The starting design is an 87-residue minibinder that lays a four-stranded sheet against a DUF4158 domain-containing protein from the Bacillus cereus group. The structures and outcomes described here all come from prediction, and no binding was measured.

Target sequence: MVSMQETAYPRLKSCPNYKELEKLFSPTSSEISWVKQKARNPFSQLGLLTMLKTFQCLNYFLPIRDTSSVIIEHIARKAKLDSPDQAEWDSYHRSGTGIRQIAMIREYRQAKIFNNQTHQIM

Starting binder sequence: DLEEFRKVSYDIIKKVRSKEFIDELESNGGFLEIDIDGLGNSDYKIKVIAQIFEEDGIYIIILQLYLLDKDDDILEDLQSIIRIPIQ

This is the structural model for those sequences.
Amino acid sequence: MVSMQETAYPRLKSCPNYKELEKLFSPTSSEISWVKQKARNPFSQLGLLTMLKTFQCLNYFLPIRDTSSVIIEHIARKAKLDSPDQAEWDSYHRSGTGIRQIAMIREYRQAKIFNNQTHQIM
Amino acid sequence: DLEEFRKVSYDIIKKVRSKEFIDELESNGGFLEIDIDGLGNSDYKIKVIAQIFEEDGIYIIILQLYLLDKDDDILEDLQSIIRIPIQ
């Protein structure tokens, strides 16, 4: 029998334990502030923040519809955001917002890399 | 339309296995976003998001294709994960 740790997505554990959730998927205050600045409503903020944290862990963008609810609920709890219901998630997915938010995350990361390079040079 | 989207998507899924496409992906930091305009129906477009990384001597390509209307709403999507042994 194939191991229960095998998933369709690489590097993704299907059920992270409590220790992994705290270590890998707990947003910082600056990350929470950033998503609140970049997205207008709580579920778009949660979508953006979730993709940021999973990207940091996986090094590729994982669609939210394929992200474990355990991870999403952990992030929502840490950021004090309400978890959207399925209808709200379906609306988010249809709107193309997640695609635009990928670009936002890439810009966010490039700005941090550039600032680190400038600081190191100076 | 949906049938054209699936045809274009299948062609792209075949193309991502080429050395040329993999080289382009790697030269762009393992990420490409491609917009395909000019479908037979000009009210639609296809957006392709391609990501690549290496794990245990294997290239893993994550391909996400979206059929978008003129307002960028998603009408249909398709995902493919492709594993290619590194030669």

The binder spans three neighboring regions of the target. Its Phe53, Ile60, Gln79, Ile81 and Arg83 meet a loop near the target's N-terminus, from Ala8 to Arg11. Its Gln51, Ile62, Gln64 and Asp77 face a second loop, which carries Tyr60, Phe61, Pro63 and Arg65. Its Phe31, Lys47, Tyr66 and Ile74 cover a largely helical stretch from Arg94 to Arg106. This design is the current lead until a variant ranks above it.

The first step is I74V, and computed binding is about unchanged. Binder Ile74 lies in a loop, where it makes a backbone-to-backbone hydrogen bond with target Arg94 and rests against Gly96 and Ile99. Valine, one carbon smaller, keeps the bond and leans on Arg94 instead. A main-chain bond needs no particular side chain, which may explain the tolerance. The lead keeps isoleucine.

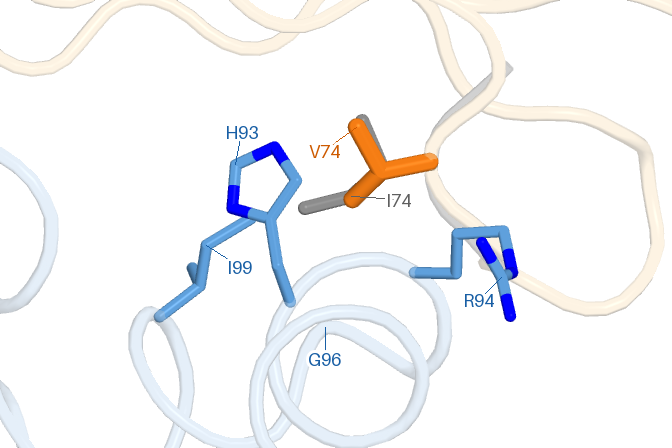
I74V beside target His93, Arg94, Gly96 and Ile99, with the old side chain in gray, the new one in orange and target residues in blue. Throughout, dashed lines are the polar contacts of just the one model drawn; the text goes by what most predictions agree on, which may be fewer bonds.

With F31K, the design is expected to be a much weaker binder. Phe31, on the binder's first strand, nestles against target Phe61, Ile102 and Arg106. With lysine there, the complex can no longer be modelled reliably. The likely trouble is that a flexible, positively charged chain replaces a flat hydrophobic ring, next to two nonpolar residues and a positive arginine.

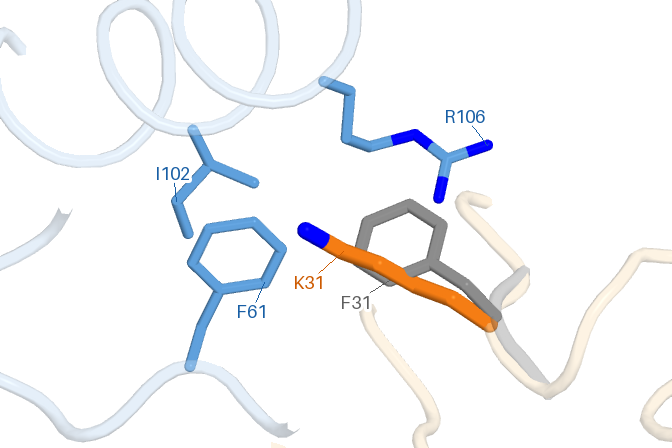
F31K, overlaid on the earlier design's pose, with target Phe61, Ile102 and Arg106.

The double mutation Y66V+L68V underperforms badly in silico. Both positions are on the binder's third strand, where Tyr66 lies against target Ile99 and Leu68 only grazes it. The variant has no dependable predicted placement. Two short valines may leave Ile99 poorly covered, although their separate effects are unknown.

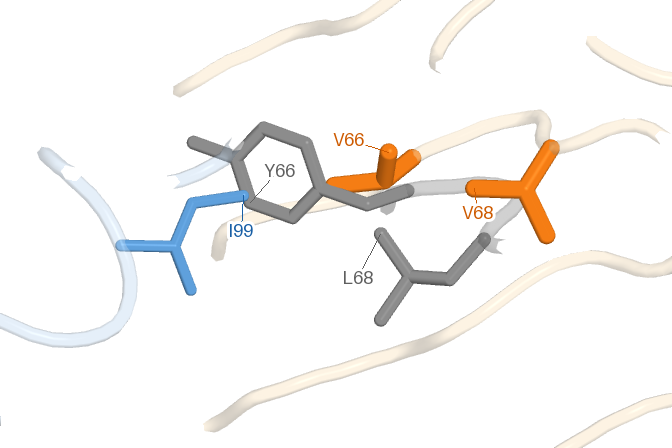
Y66V+L68V with target Ile99.

F53L ranks about level with the current lead. On the binder's second strand, Phe53 touches target Pro10, Arg11 and Tyr60. Leucine keeps Pro10 and Tyr60 and exchanges Arg11 for Asn59. Elsewhere, binder Gln79 loses its hydrogen bond to Tyr9, while Gln64 and Asp72 gain bonds to the backbones of target Phe61 and Gly96. The gains and losses seem to offset each other, and the mutation is not adopted.

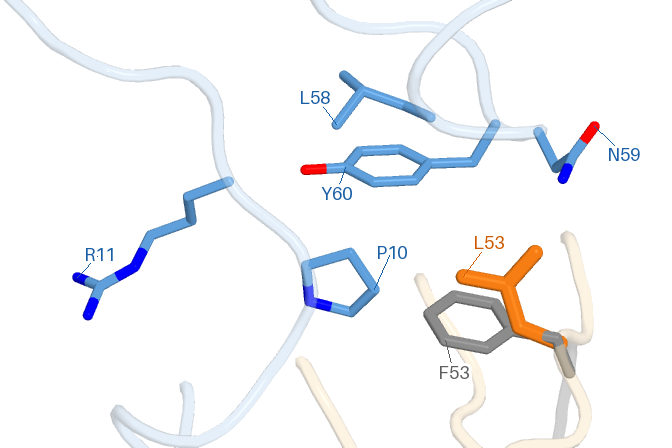
F53L with target Pro10, Arg11, Leu58, Asn59 and Tyr60.

Next comes Q51Y, and computed binding falls steeply. Gln51, also on the second strand, fits against target Tyr60 and Phe61 and hydrogen-bonds to the Phe61 backbone. Tyrosine leaves the binder without a credible position on the target. An aromatic ring might seem suited to aromatic neighbors, but it probably cannot reproduce the bond made by glutamine's slim amide.

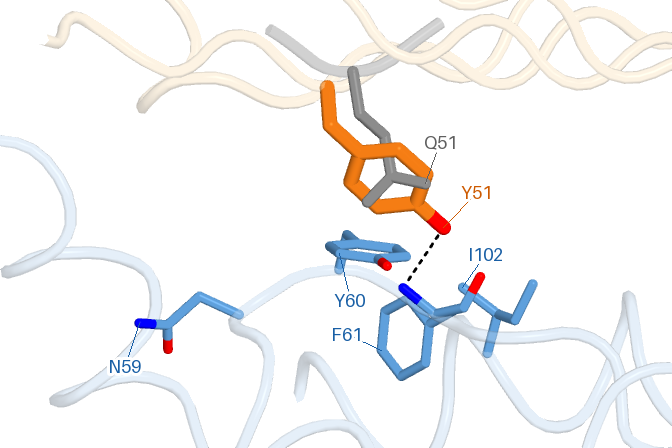
Q51Y with target Asn59, Tyr60, Phe61 and Ile102.

F31A+D72E ranks far worse than the current lead. Alanine removes the ring that meets target Phe61, Ile102 and Arg106, while glutamate lengthens a binder loop residue that only brushes Ser95, Gly96 and Arg100. No trustworthy complex emerges. Given the result with lysine, the missing ring is the natural suspect, but the paired change cannot establish that.

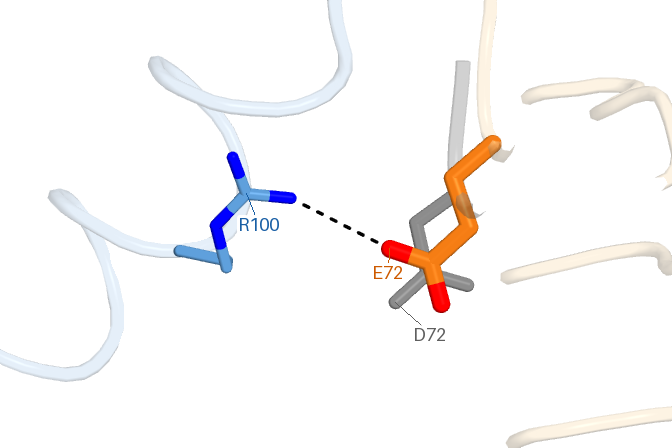
D72E with target Arg100.

The mutation D73N makes little difference in silico. Binder Asp73 sits in a loop at the fringe of the interface, just reaching target Arg94 and Ser95, and asparagine does the same. The negative charge apparently contributes little, despite the nearby arginine. Aspartate stays.

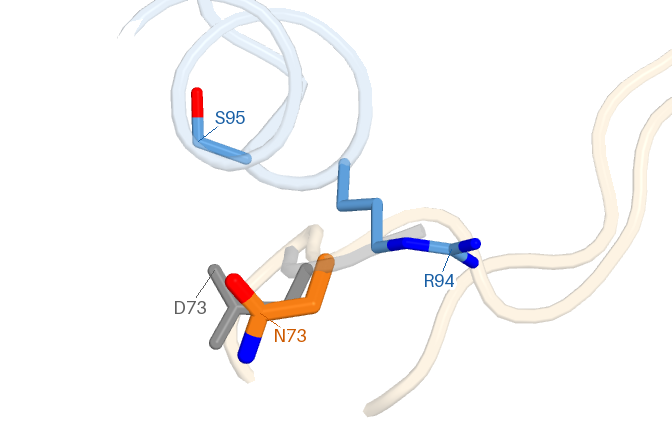
D73N with target Arg94 and Ser95.

R83Q is expected to bind much more weakly. Arg83, on the binder's fourth strand, hydrogen-bonds to the backbone of target Ala8. The shorter, neutral glutamine loses this bond and only skims Ser3. Binder Phe53, Ile60 and Gln64 also lose their hold on Arg11, Pro10 and Pro63 respectively, though some new contacts form. Arginine's long reach may help keep the target's N-terminal loop in position.

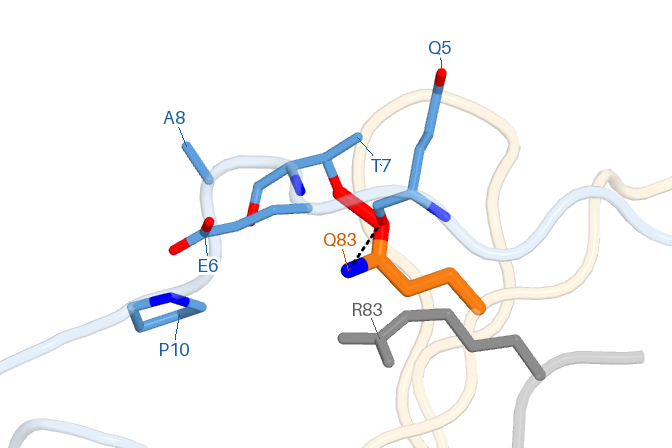
R83Q with target Gln5, Glu6, Thr7, Ala8 and Pro10.

Under Q51H, computed binding goes down sharply. The glutamine's contacts with target Tyr60 and Phe61 give way to an uncertain placement of the whole binder. Histidine can form hydrogen bonds and is smaller than tyrosine, so polarity alone is apparently not enough. The bond to the Phe61 backbone may depend on glutamine's length and flexibility.

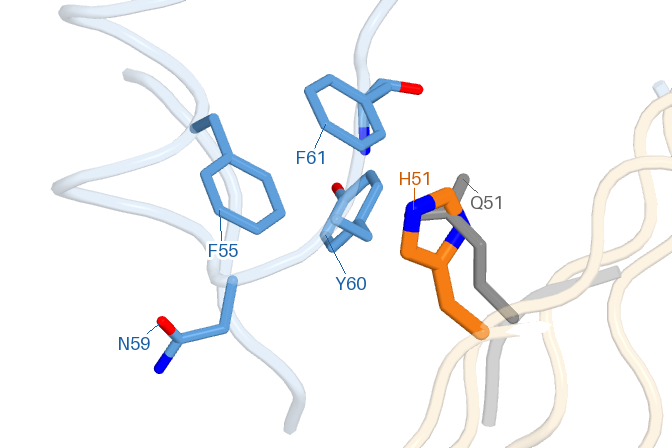
Q51H with target Phe55, Asn59, Tyr60 and Phe61.

The pair E54A+I81R underperforms by a wide margin in silico. Binder Glu54, on the second strand, has no lasting contact with the target, and alanine only grazes Thr7. Ile81, on the fourth strand, rests against target Tyr9. Arginine keeps that contact and adds a hydrogen bond, but brings its positive charge close to target Arg11. The binder shifts, and its Phe53 and Ile60 leave Pro10 for Tyr9. Charge repulsion is a plausible cause, though neither mutation is tested alone.

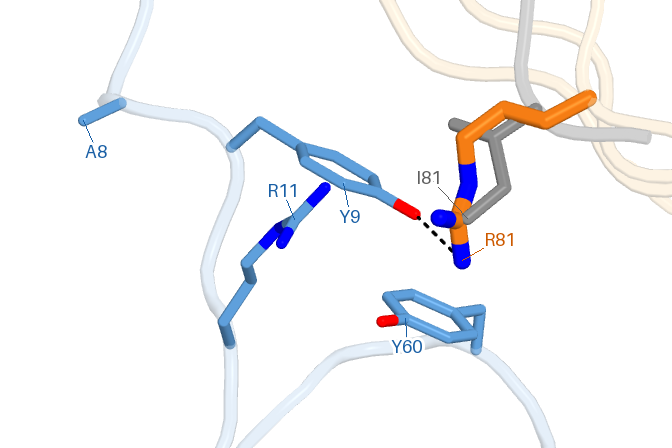
I81R with target Ala8, Tyr9, Arg11 and Tyr60.

Q64L ranks worse than the current lead. Gln64, on the binder's third strand, touches target Pro63, and so does leucine. However, binder Phe53 loses Arg11, Ile60 loses Pro10, and Gln79 no longer hydrogen-bonds to Tyr9. A branched, nonpolar side chain here seems to disturb the fit along the neighboring loop, even though its own contact survives.

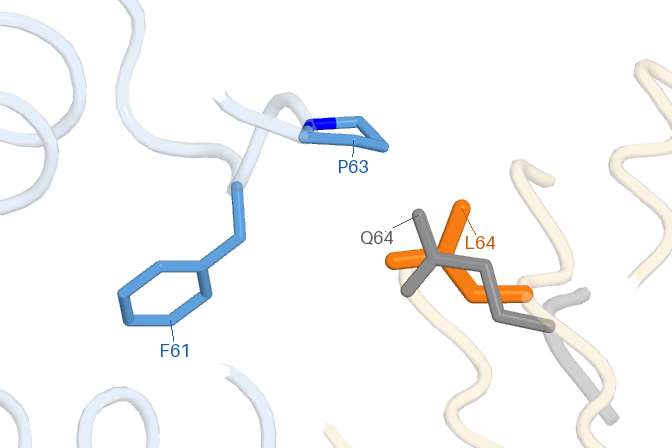
Q64L with target Phe61 and Pro63.

I74Q+D77W is predicted to be a far weaker binder. The first mutation puts a polar group where binder Ile74 meets target Gly96 and Ile99. The second replaces Asp77, the fourth-strand partner in a salt bridge with target Arg65, with a bulky, uncharged ring. The prediction no longer settles on a convincing complex, and either change could be responsible.

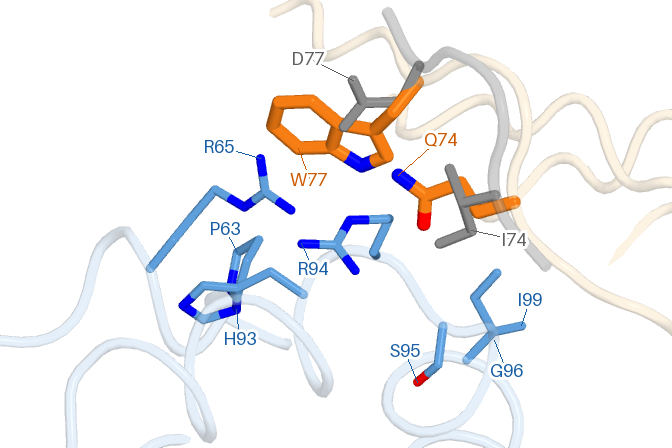
I74Q+D77W with target Pro63, Arg65, His93, Arg94, Ser95, Gly96 and Ile99.

With Q51W+R83S, computed binding drops heavily. Both original binder residues hydrogen-bond to the target's backbone, Gln51 at Phe61 and Arg83 at Ala8, and the variant cannot be placed with any certainty. Tryptophan is probably too bulky and serine too short. This agrees with the earlier single mutations at both positions, without showing which matters more.

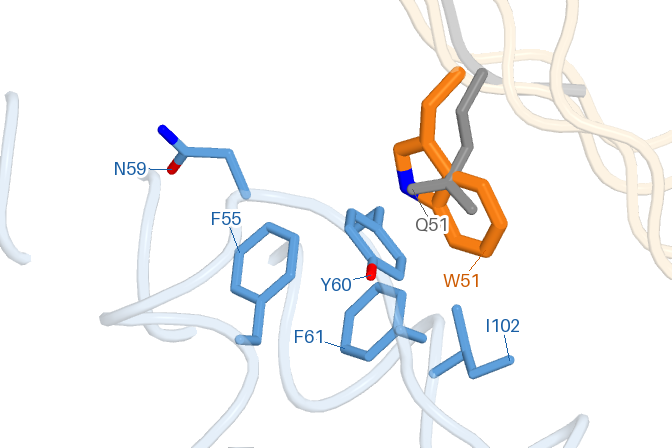
Q51W with target Phe55, Asn59, Tyr60, Phe61 and Ile102.

Q64N outperforms the current lead in silico. Asparagine keeps glutamine's amide on a shorter stem and makes only glancing contact with target Pro63. The gains appear elsewhere: binder Asp72 forms a backbone-to-backbone hydrogen bond with target Gly96, and Ile74 comes against Ser95. Taken with the leucine result, this suggests that a compact polar residue lets the surrounding interface settle better. The Q64N variant becomes the current lead.

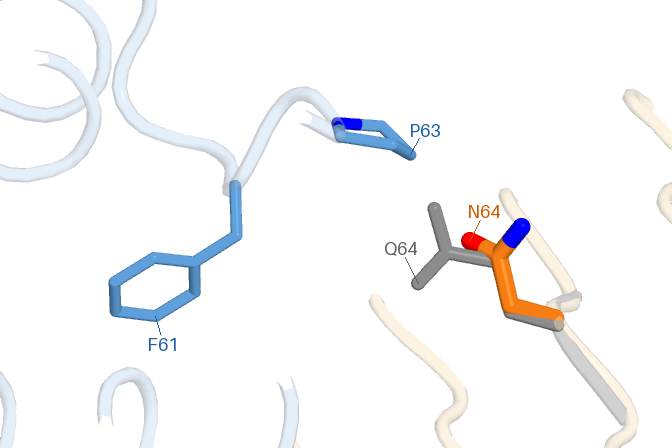
Q64N with target Phe61 and Pro63.

On this background, I74V+Q79H is expected to be a stronger binder. Val74 keeps the backbone bond to target Arg94 and leans on that residue in place of Ser95 and Ile99. On the fourth strand, Gln79 had hydrogen-bonded to target Tyr9; histidine instead bonds to the Thr7 backbone and lies against both Thr7 and Tyr9. Tyr9 now hydrogen-bonds with binder Asn64 and touches Ile62, and binder Asp73 reaches Arg94, although the Asp72 bond to Gly96 is lost. The earlier neutral result for I74V points toward histidine as the source of the gain, but that test used a different lead, so the credit remains shared. Both mutations are carried forward.

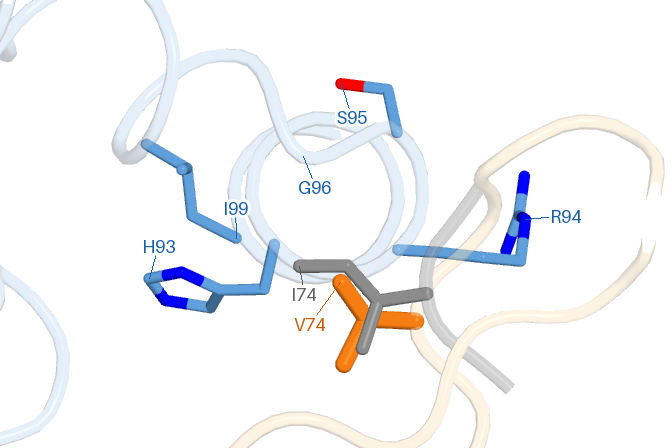
I74V with target His93, Arg94, Ser95, Gly96 and Ile99.

F53L, applied to the new lead, ranks far worse. Leucine still meets target Pro10 and Tyr60 but gives up Arg11, and the binder moves on the target. The move costs a salt bridge that binder Glu55 makes with Arg11 in this lead, along with the Ile62 contact with Pro10 and the Asn64 bond to Tyr9. The same mutation was neutral earlier, so the phenylalanine ring may be supporting interactions that the starting design lacked. Tolerance in one background need not carry over to another.

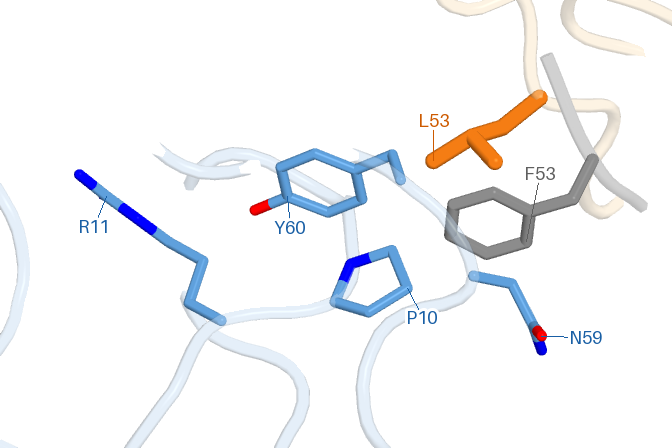
F53L with target Pro10, Arg11, Asn59 and Tyr60.

For N28A+I62L, computed binding goes down. Asn28, in the binder's second helix, only brushes target Arg106, and alanine makes no consistent contact. On the third strand, Ile62 touches target Tyr9, Pro10 and Tyr60, whereas leucine retains only Tyr60. The Glu55 salt bridge, the Asn64 hydrogen bond and the Asp73 contact with Arg94 also disappear. Leucine's different branching may fit this spot less well, though a contribution from N28A cannot be excluded.

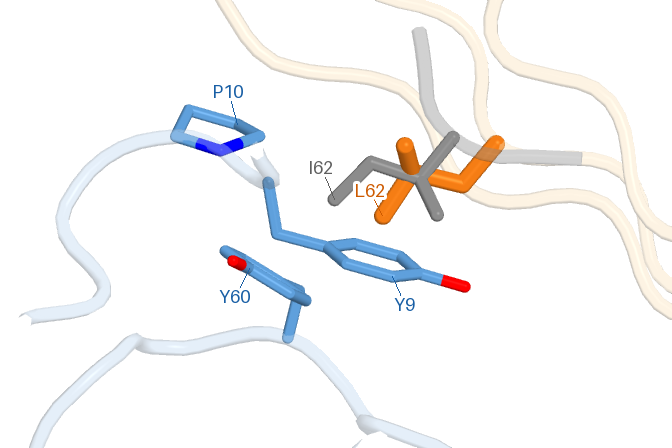
I62L with target Tyr9, Pro10 and Tyr60.

G38D+F53L strongly underperforms the current lead in silico. Position 38, in a binder loop, stays clear of the target as either glycine or aspartate. Leu53 touches target Asn59 and Tyr60 but neither Pro10 nor Arg11. Binder Ile62 loses Tyr9 and Pro10, and the Glu55 salt bridge breaks. F53L alone causes a large drop in this lead, so it is probably enough to explain the result.

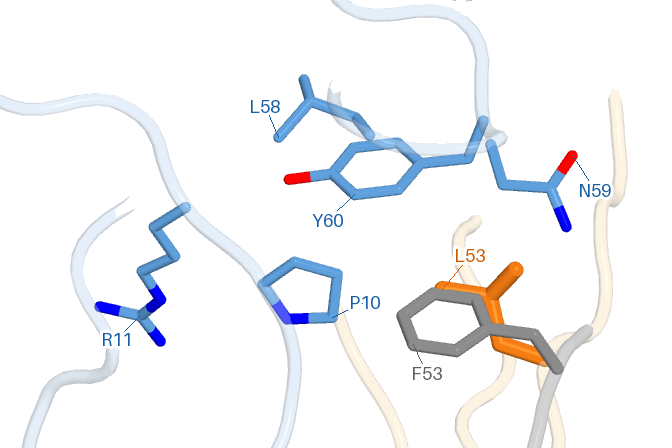
F53L with target Pro10, Arg11, Leu58, Asn59 and Tyr60.

The best design overall carries Q64N+I74V+Q79H. It ranks far better than the starting design, and its interface is predicted with confidence.

Final binder sequence: DLEEFRKVSYDIIKKVRSKEFIDELESNGGFLEIDIDGLGNSDYKIKVIAQIFEEDGIYIIILNLYLLDKDDDVLEDLHSIIRIPIQ

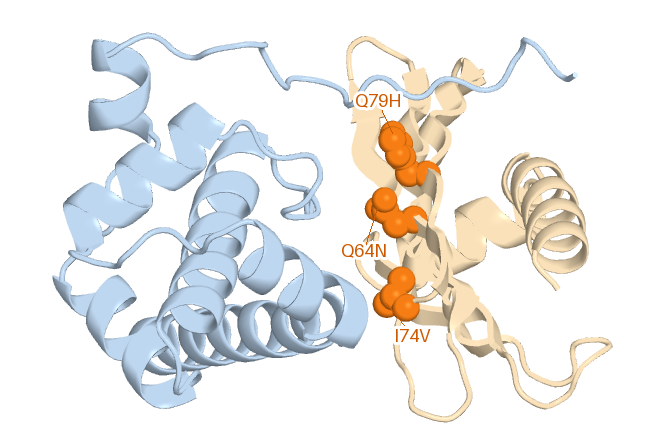
The whole final complex, with the target in pale blue, the binder in pale orange and the side chains that differ from the start as orange spheres.

For this target, the predictions favor a binder that combines hydrophobic cover with well-placed hydrogen bonds to the target's backbone. Binder position 31 suits phenylalanine, set against target Phe61, Ile102 and Arg106. Position 51 suits glutamine, whose amide reaches the Phe61 backbone. Along the target's N-terminal loop, the preferred binder residues are Phe53 and Ile62 over Pro10 and Tyr60, Ile81 against Tyr9, and the long Arg83. A small amide at position 64 and histidine at 79, the latter tested only alongside Val74, engage target Tyr9 and Thr7. The best model also has binder Glu55 and Asp77 paired with target Arg11 and Arg65, Tyr66 covering Ile99, and the main chain of position 74 bonded to Arg94.

The predictions disfavor lysine at binder position 31, rings at 51, leucine at 64, a shortened side chain at 83, and leucine at 53 in the improved design. Paired mutations give more tentative warnings against positive charge near target Arg11, leucine at 62, smaller residues facing Ile99 and loss of the Arg65 salt bridge. The most room for conservative change appears to lie in the binder's loop, at positions 73 and 74.